# Mutations in a nanobody designed against an AbiEii/AbiGii family nucleotidyl transferase

Target, an *Amycolatopsis* AbiEii/AbiGii toxin family protein (possibly a single domain): MYPLEDVVSDKICALYTGYGAGGVGTSTRYKDLVDLILIAVKSTLPGEFTHRIVHLEAERRRTTGTPVRFPDRFAAPGEDWTGGYAGAARGVGALPSDLRTLDGAFALADAFITPLVQPAPPPGLWYPSERTWR

Starting nanobody: EVQLVESGGGLVQPGGSLRLSCAASGSTSNIRYAAWYRQAPGKGRELVAGILSTGLTFYADSVKGRFTISRDNAKNTLYLQMNSLRPEDTAVYYCAFIENLSTGLYTDLYWGQGTLVTVSS

Co-folded model of the target and the binder:
Amino acid sequence: MYPLEDVVSDKICALYTGYGAGGVGTSTRYKDLVDLILIAVKSTLPGEFTHRIVHLEAERRRTTGTPVRFPDRFAAPGEDWTGGYAGAARGVGALPSDLRTLDGAFALADAFITPLVQPAPPPGLWYPSERTWR
Amino acid sequence: EVQLVESGGGLVQPGGSLRLSCAASGSTSNIRYAAWYRQAPGKGRELVAGILSTGLTFYADSVKGRFTISRDNAKNTLYLQMNSLRPEDTAVYYCAFIENLSTGLYTDLYWGQGTLVTVSS
């Protein structure tokens, strides 16, 4: 059984990994955000534990030469993400229809991801039915 | 369905020890996360210690070196060994389990009813 906390860590780090020469290219892994939104609507996660795993994995990647740069708040990794997210979300039956566009998913992504990329952990647990850390 | 029952709370003097147990009734096959939380009067609930199904553990800074979380999967029981207890450890202690319901992403969260730990002279 693979812990969802590790899955969240992998996908958040992948969202904010720089690519190409000097690490300046932005991620095009649109499905990783779709998968994070699916987790956010379905799964309970412990805040401090998940935050720790996210930051440990980011540091592990940086130490091995992968440039992971977290924003202060959730932001689309690049300019092509409006179309890219919508394309990856199309036909995902488990995904509520209002979450199949980046604009529709943005508030949930911010509520879920922003606390995990900040230096201080979110409190308590993620409650998917309430879409909050408490 | 799963019910969690804590035991082992009580009154203890500073410097003393207690061992909390959390027994799960019913069948639990896919527990991904098990943890102890506590809530002191007038405060929010805070994580004390947690353990993932992989065995990875986490402790709040305030309890590191004094408390030990462990899990007996055969008995579906979570333990918290609390040593060198201090008055600030006084709280209701709750166990929590997160169970994965299938190969999908849905989970259930279970809370115990809580057990009171009072550390006082």
């Amino acid at each position: 059984m693979y812990p969802l906390e590790d899955v969240v860590s992998d996908k958040i780090c992948a969202l904010y990994t720089g690519y190409g020469a000097g690490g300046v290219g932005t991620s095009t892994r649109y499905k990783d955000l779709v998968d994070l939104i699916l987790i956010a609507v379905k799964s309970t996660l412990p805040g401090e534990f998940t935050h720790r795993i996210v930051h440990l994995e980011a540091e592990r990647r940086r130490t091995t030469g992968t440039p992971v740069r977290f924003p202060d708040r959730f932001a689309a990794p690049g300019e092509d993400w409006t179309g890219g997210y919508a394309g990856a979300a199309r036909g995902v039956g488990a995904l509520p229809s209002d979450l199949r566009t980046l604009d529709g998913a943005f508030a949930l992504a911010d509520a879920f991801i922003t606390p995990l990329v900040q230096p201080a952990p979110p409190p308590g647990l993620w409650y998917p039915s309430e879409r909050t850390w408490r | 369905e799963v019910q969690l029952v804590e035991s082992g709370g009580g009154l203890v003097q500073p410097g003393g020890s207690l061992r909390l147990s959390c027994a799960a009734s019913g069948s639990t096959s896919n527990i991904r996360y098990a943890a102890w939380y506590r809530q002191a009067p007038g405060k929010g609930r805070e994580l004390v210690a947690g353990i993932l199904s992989t065995g990875l553990t986490f402790y709040a800074d305030s309890v590191k070196g004094r408390f030990t979380i462990s899990r007996d999967n055969a008995k579906n029981t979570l333990y918290l060994q609390m040593n060198s207890l201090r008055p600030e450890d006084t709280a209701v202690y709750y166990c929590a389990f997160i169970e994965n319901l299938s190969t999908g992403l849905y989970t259930d969260l279970y809370w115990g009813q809580g057990t009171l730990v009072t550390v006082s002279s």

The target site comprised helical residues, including Leu4 to Asp6, Leu38, Ile39, Lys42, Glu48, Phe49, Arg52 and Ile53, and loop residues, including Pro3, Ser43 to Pro46, Leu125 and Tyr127. Both chains were numbered sequentially, without an antibody numbering scheme.

All structures and binding outcomes were computed predictions, not experimental measurements. Each step mutated the nanobody and was compared with the reference, the best design up to that point.

## Leucine 105 to tyrosine

In CDR3, Leu105 packed against target Leu38, Ile39 and Lys42, and its backbone hydrogen-bonded to Ser43. Tyrosine was favored by the calculation and became part of the reference. It kept those contacts and also reached target Leu4, suggesting that the larger ring covered this mostly hydrophobic patch more fully.

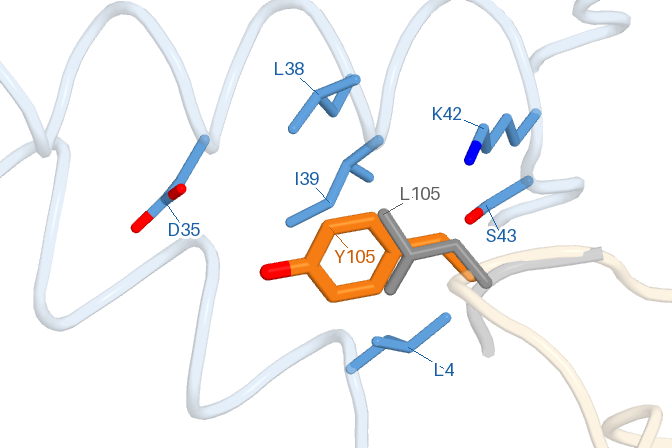
Leucine 105 (gray) to tyrosine (orange), with target Leu4, Leu38, Ile39, Lys42 and Ser43 in blue. Throughout, dashed lines are the polar contacts of just the one model drawn; the text follows the consensus of the predictions, so the two can differ.

## Threonine 107 to serine

Nearby, Thr107 rested on target Ser43 and hydrogen-bonded to the Thr44 backbone. The serine variant underperformed in silico and was dropped. The hydrogen bond survived but the packing did not, probably because serine lacks threonine's methyl group.

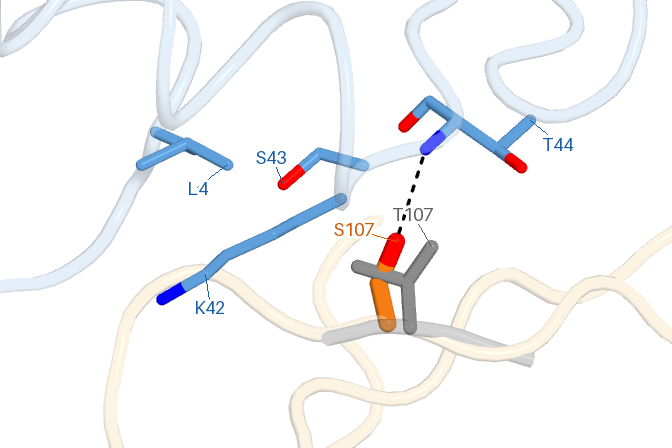
Threonine 107 to serine, beside target Lys42, Ser43 and Thr44.

## Leucine 56 to arginine

Leu56, in CDR2, lay against target Phe49. With arginine, the nanobody was more likely to bind, by the model, and the mutation was retained. Arg56 packed on Phe49 and Ile53 and formed a salt bridge with target Asp6. Its long chain apparently preserved nonpolar contact while delivering a complementary charge.

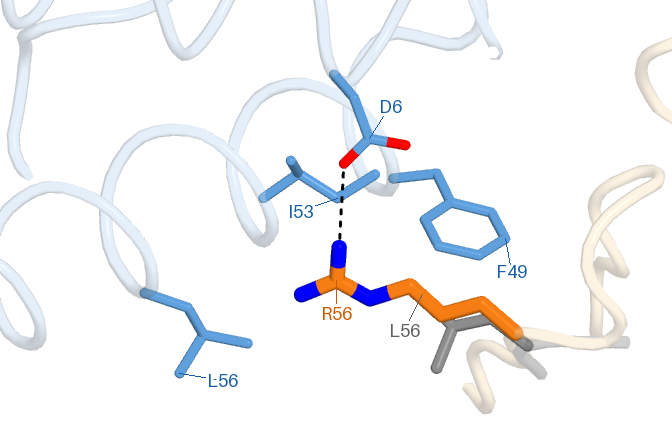
Leucine 56 to arginine, with target Asp6, Phe49 and Ile53.

## Threonine 107 to asparagine

In the updated reference, Thr107 touched target Ser43 and hydrogen-bonded to both the backbone and side chain of Thr44. The calculation strongly disfavored asparagine, so threonine stayed. Asn107 kept these interactions and added a hydrogen bond to the target's Lys42 backbone, but nanobody Leu109 lost contact with target Thr44 and Tyr127. Accommodating the amide may have displaced the neighboring stretch of CDR3.

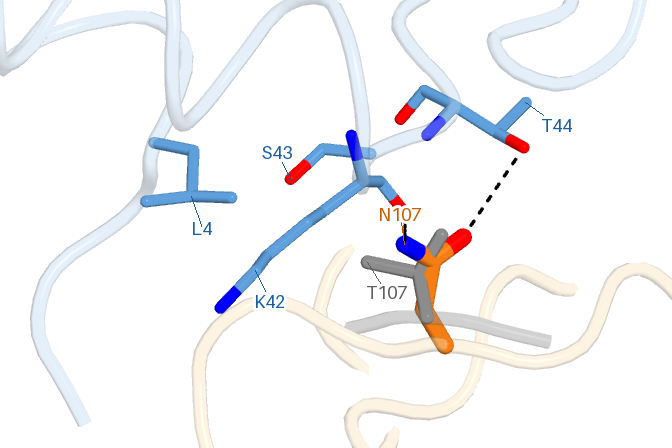
Threonine 107 to asparagine, near target Lys42, Ser43 and Thr44.

## Asparagine 100 to proline

Asn100, in CDR3, only grazed target Met1 and Leu4. Proline made binding far less likely, by the model, and was rejected. The variant could not be placed reliably on the target. Proline restricts the backbone and lacks an amide hydrogen, so it may have disturbed the loop's shape.

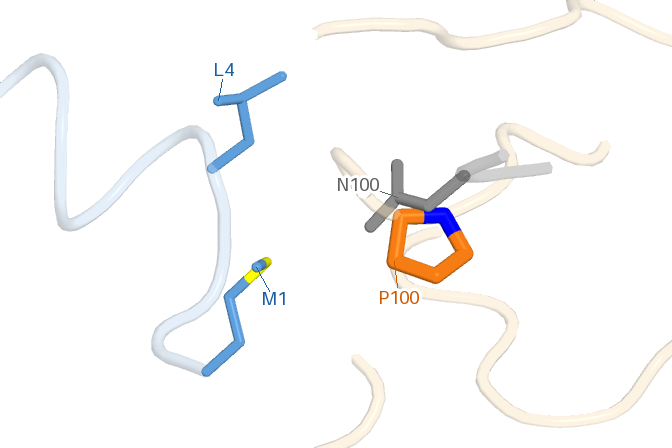
Asparagine 100 to proline, with target Met1 and Leu4.

## Phenylalanine 58 to serine and tyrosine 59 to tryptophan

In CDR2, Phe58 packed against target Glu48, Phe49 and Arg52, while Tyr59 brushed Arg52. The pair underperformed in silico and was discarded. Ser58 still touched Phe49 and hydrogen-bonded to Arg52, but no longer packed on Glu48 or Arg52. Trp59 made no persistent contact. Reduced packing was a plausible cause, although the mutations were not tested separately.

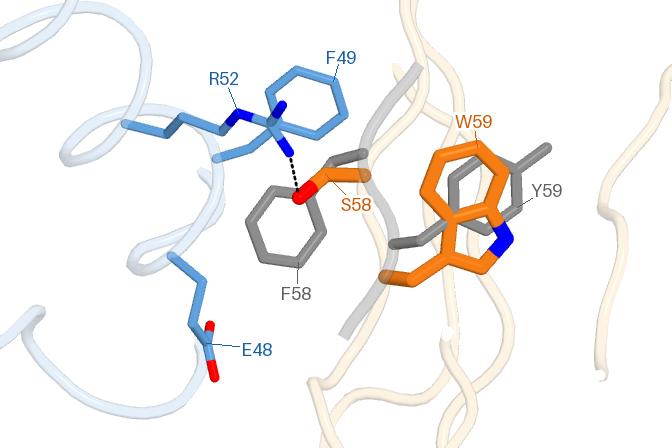
Phenylalanine 58 to serine and tyrosine 59 to tryptophan, with target Glu48, Phe49 and Arg52.

## Leucine 52 to asparagine and tyrosine 59 to glycine

Leu52, also in CDR2, contacted target Pro3, Glu5 and Phe49, and Tyr59 lay at the fringe of target Arg52. This combination was disfavored by the calculation, leaving the reference unchanged. Asn52 kept Phe49 and hydrogen-bonded to Glu5, but both it and nanobody Arg32 lost Pro3. Gly59 had no stable contact. Either lost packing or glycine's flexibility could have been responsible.

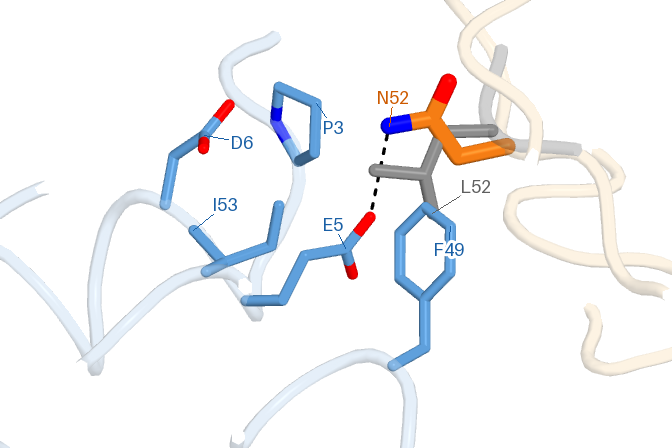
Leucine 52 to asparagine, with target Pro3, Glu5 and Phe49.

## Leucine 52 to tyrosine

The same leucine, between target Pro3, Glu5 and Phe49, was next mutated alone. Tyrosine underperformed by a wide margin in silico and was not kept. It retained the packing and added hydrogen bonds to Glu5 and the Leu4 backbone. However, nanobody Thr54 lost target Pro3 and Arg56 lost Ile53, suggesting that the bulky ring pushed its CDR2 neighbors away.

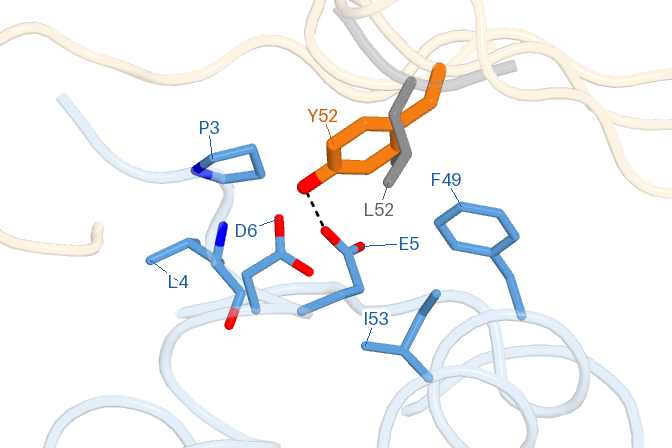
Leucine 52 to tyrosine, among target Pro3, Leu4, Glu5 and Phe49.

## Arginine 56 to threonine and leucine 109 to phenylalanine

Arg56 paired with target Asp6 and packed on Phe49 and Ile53, while Leu109, in CDR3, sat against target Thr44, Leu125 and Tyr127. The double mutant was much less likely to bind, by the model, and was abandoned. No dependable binding arrangement emerged. Removal of the salt bridge, crowding by the new ring, or both might have explained this.

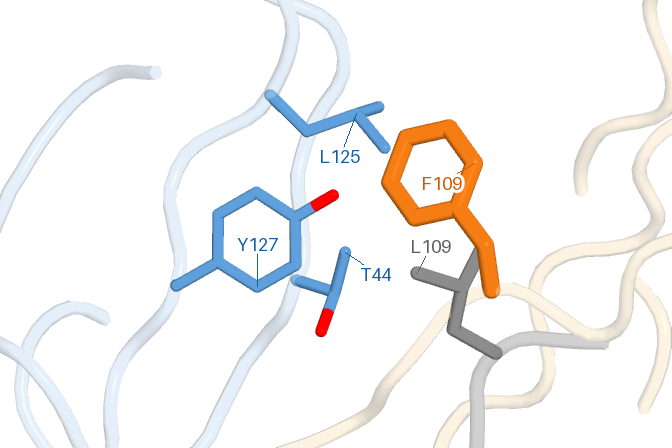
Leucine 109 to phenylalanine, overlaid on the earlier design's pose, with target Thr44, Leu125 and Tyr127.

## Phenylalanine 58 to leucine and tyrosine 106 to glycine

Phe58 covered target Glu48, Phe49 and Arg52, and Tyr106, in CDR3, leaned on target Lys42. Together the mutations outperformed the reference in silico, and both were carried forward. Leu58 kept the same partners, whereas Gly106 scarcely reached Lys42. Nanobody Arg32 gained packing on target Glu5 and Ile98 on Leu45, while Leu52 lost Pro3. The interface may have settled into a better fit, but neither mutation could be credited alone.

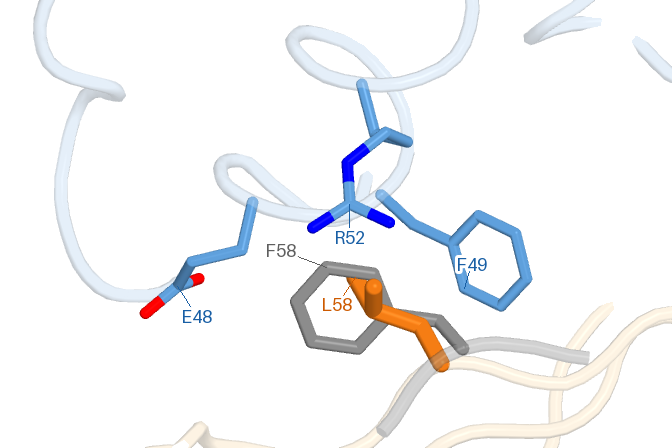
Phenylalanine 58 to leucine, against target Glu48, Phe49 and Arg52.

## Leucine 52 to threonine

Nanobody Leu52 now packed only on target Phe49. The calculation disfavored threonine, and leucine remained. Thr52 still met Phe49, but nanobody Arg32 lost packing on target Pro3 and Glu5, and Thr54 lost Pro3. The shorter, more polar side chain perhaps supported the surrounding interface less well.

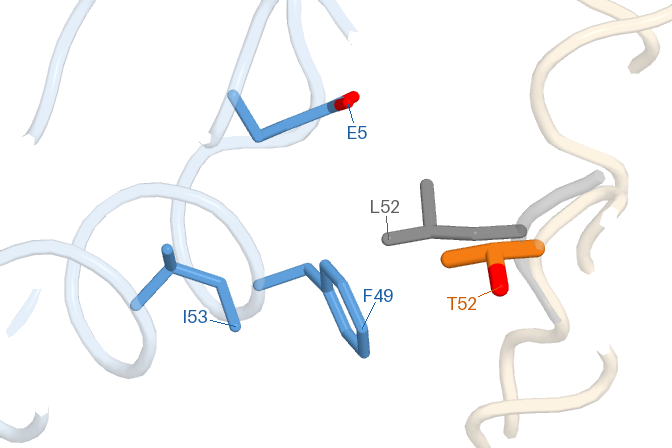
Leucine 52 to threonine, near target Glu5, Phe49 and Ile53.

## Leucine 109 to isoleucine

Leu109 spanned target Thr44, Leu125 and Tyr127. Its isomer lowered the likelihood of binding, by the model, and was set aside. Ile109 touched only Thr44, and nanobody Thr54 and Ile98 lost target Pro3 and Leu45, respectively. Branching closer to the backbone probably left it poorly shaped to reach Leu125 and Tyr127.

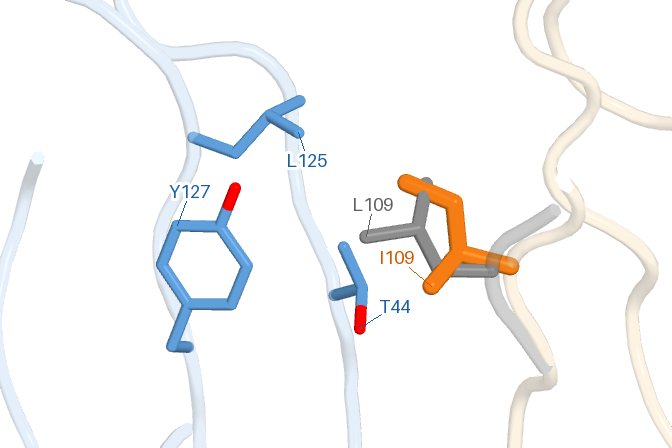
Leucine 109 to isoleucine, with target Thr44, Leu125 and Tyr127.

## Tyrosine 105 to arginine and threonine 107 to tyrosine

Tyr105 packed on target Leu4, Leu38, Ile39 and Lys42, with a backbone hydrogen bond to Ser43. Thr107 engaged Ser43 and the Thr44 backbone. The calculation heavily disfavored this pair, which was not adopted. Neither new residue held a lasting contact, and nanobody Ile98 lost target Leu45. A positive charge near Lys42, excess bulk at position 107, or both may have dislodged this segment.

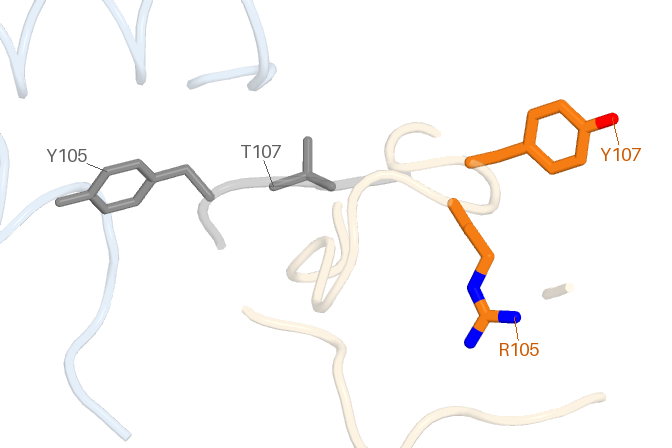
Tyrosine 105 to arginine and threonine 107 to tyrosine, with the earlier nanobody superimposed on the new pose.

## Tyrosine 105 to serine

Tyr105 was then replaced alone at its patch of target Leu4, Leu38, Ile39 and Lys42. Serine underperformed in silico, so tyrosine was kept. Ser105 made no consistent contact, presumably being too small and polar for this surface. Nanobody Asp108 gained packing and hydrogen bonds with target Thr44, suggesting a loop shift, while Arg32 and Ile98 lost packing.

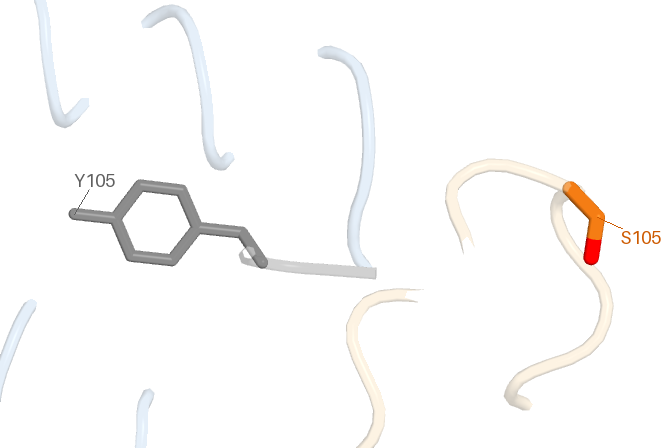
Tyrosine 105 to serine, with the earlier nanobody superimposed on the new pose.

## Leucine 109 to glutamate

Leu109, against target Thr44, Leu125 and Tyr127, was also exchanged for an acidic residue. Glutamate was disfavored by the calculation and rejected. It kept these partners and hydrogen-bonded to Thr44, although nanobody Arg32 and Thr54 lost target Pro3. Partly burying a charge on this nonpolar surface probably cost more than the hydrogen bond returned.

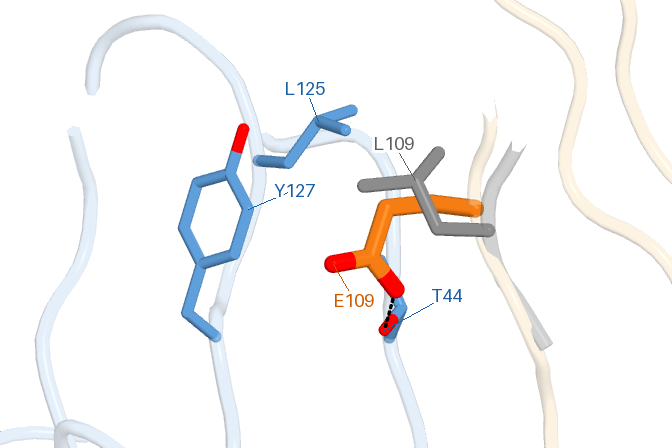
Leucine 109 to glutamate, beside target Thr44, Leu125 and Tyr127.

## The final design and the target's preferences

The best design combined leucine 56 to arginine, phenylalanine 58 to leucine, leucine 105 to tyrosine and tyrosine 106 to glycine. It had a confidently predicted interface and was far more likely to bind than the starting nanobody, by the model.

Final nanobody: EVQLVESGGGLVQPGGSLRLSCAASGSTSNIRYAAWYRQAPGKGRELVAGILSTGRTLYADSVKGRFTISRDNAKNTLYLQMNSLRPEDTAVYYCAFIENLSTGYGTDLYWGQGTLVTVSS

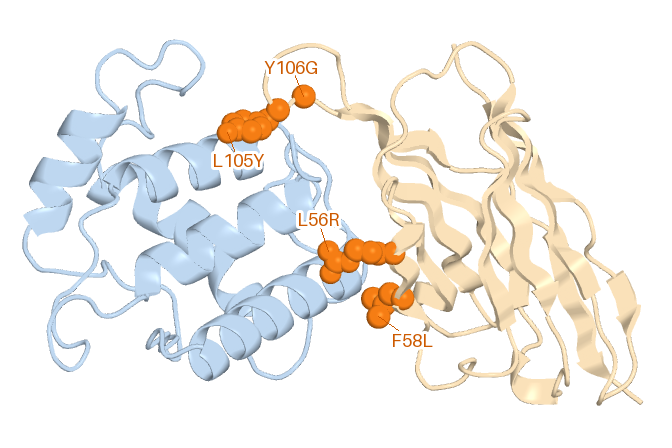
The final complex, with the target pale blue, the nanobody pale orange and the side chains that differ from the start as orange spheres.

In CDR3, the predictions favored an aromatic residue at 105 over target Leu4, Leu38, Ile39 and Lys42, threonine at 107 against Ser43 and Thr44, and leucine at 109 against Leu125 and Tyr127. In CDR2, they favored leucine at 52 beside target Phe49 and a long, positive side chain at 56 reaching Asp6. Leucine at 58 was favored together with glycine at 106. Nanobody Arg32, never mutated, supplied a salt bridge to target Glu5 and a hydrogen bond to the Thr44 backbone.

The predictions argued against proline at 100, a small polar residue at 105, shorter or bulkier residues at 52 and 107, and charge or altered branching at 109. Added hydrogen bonds did not improve the modelled outcome where surrounding packing was lost.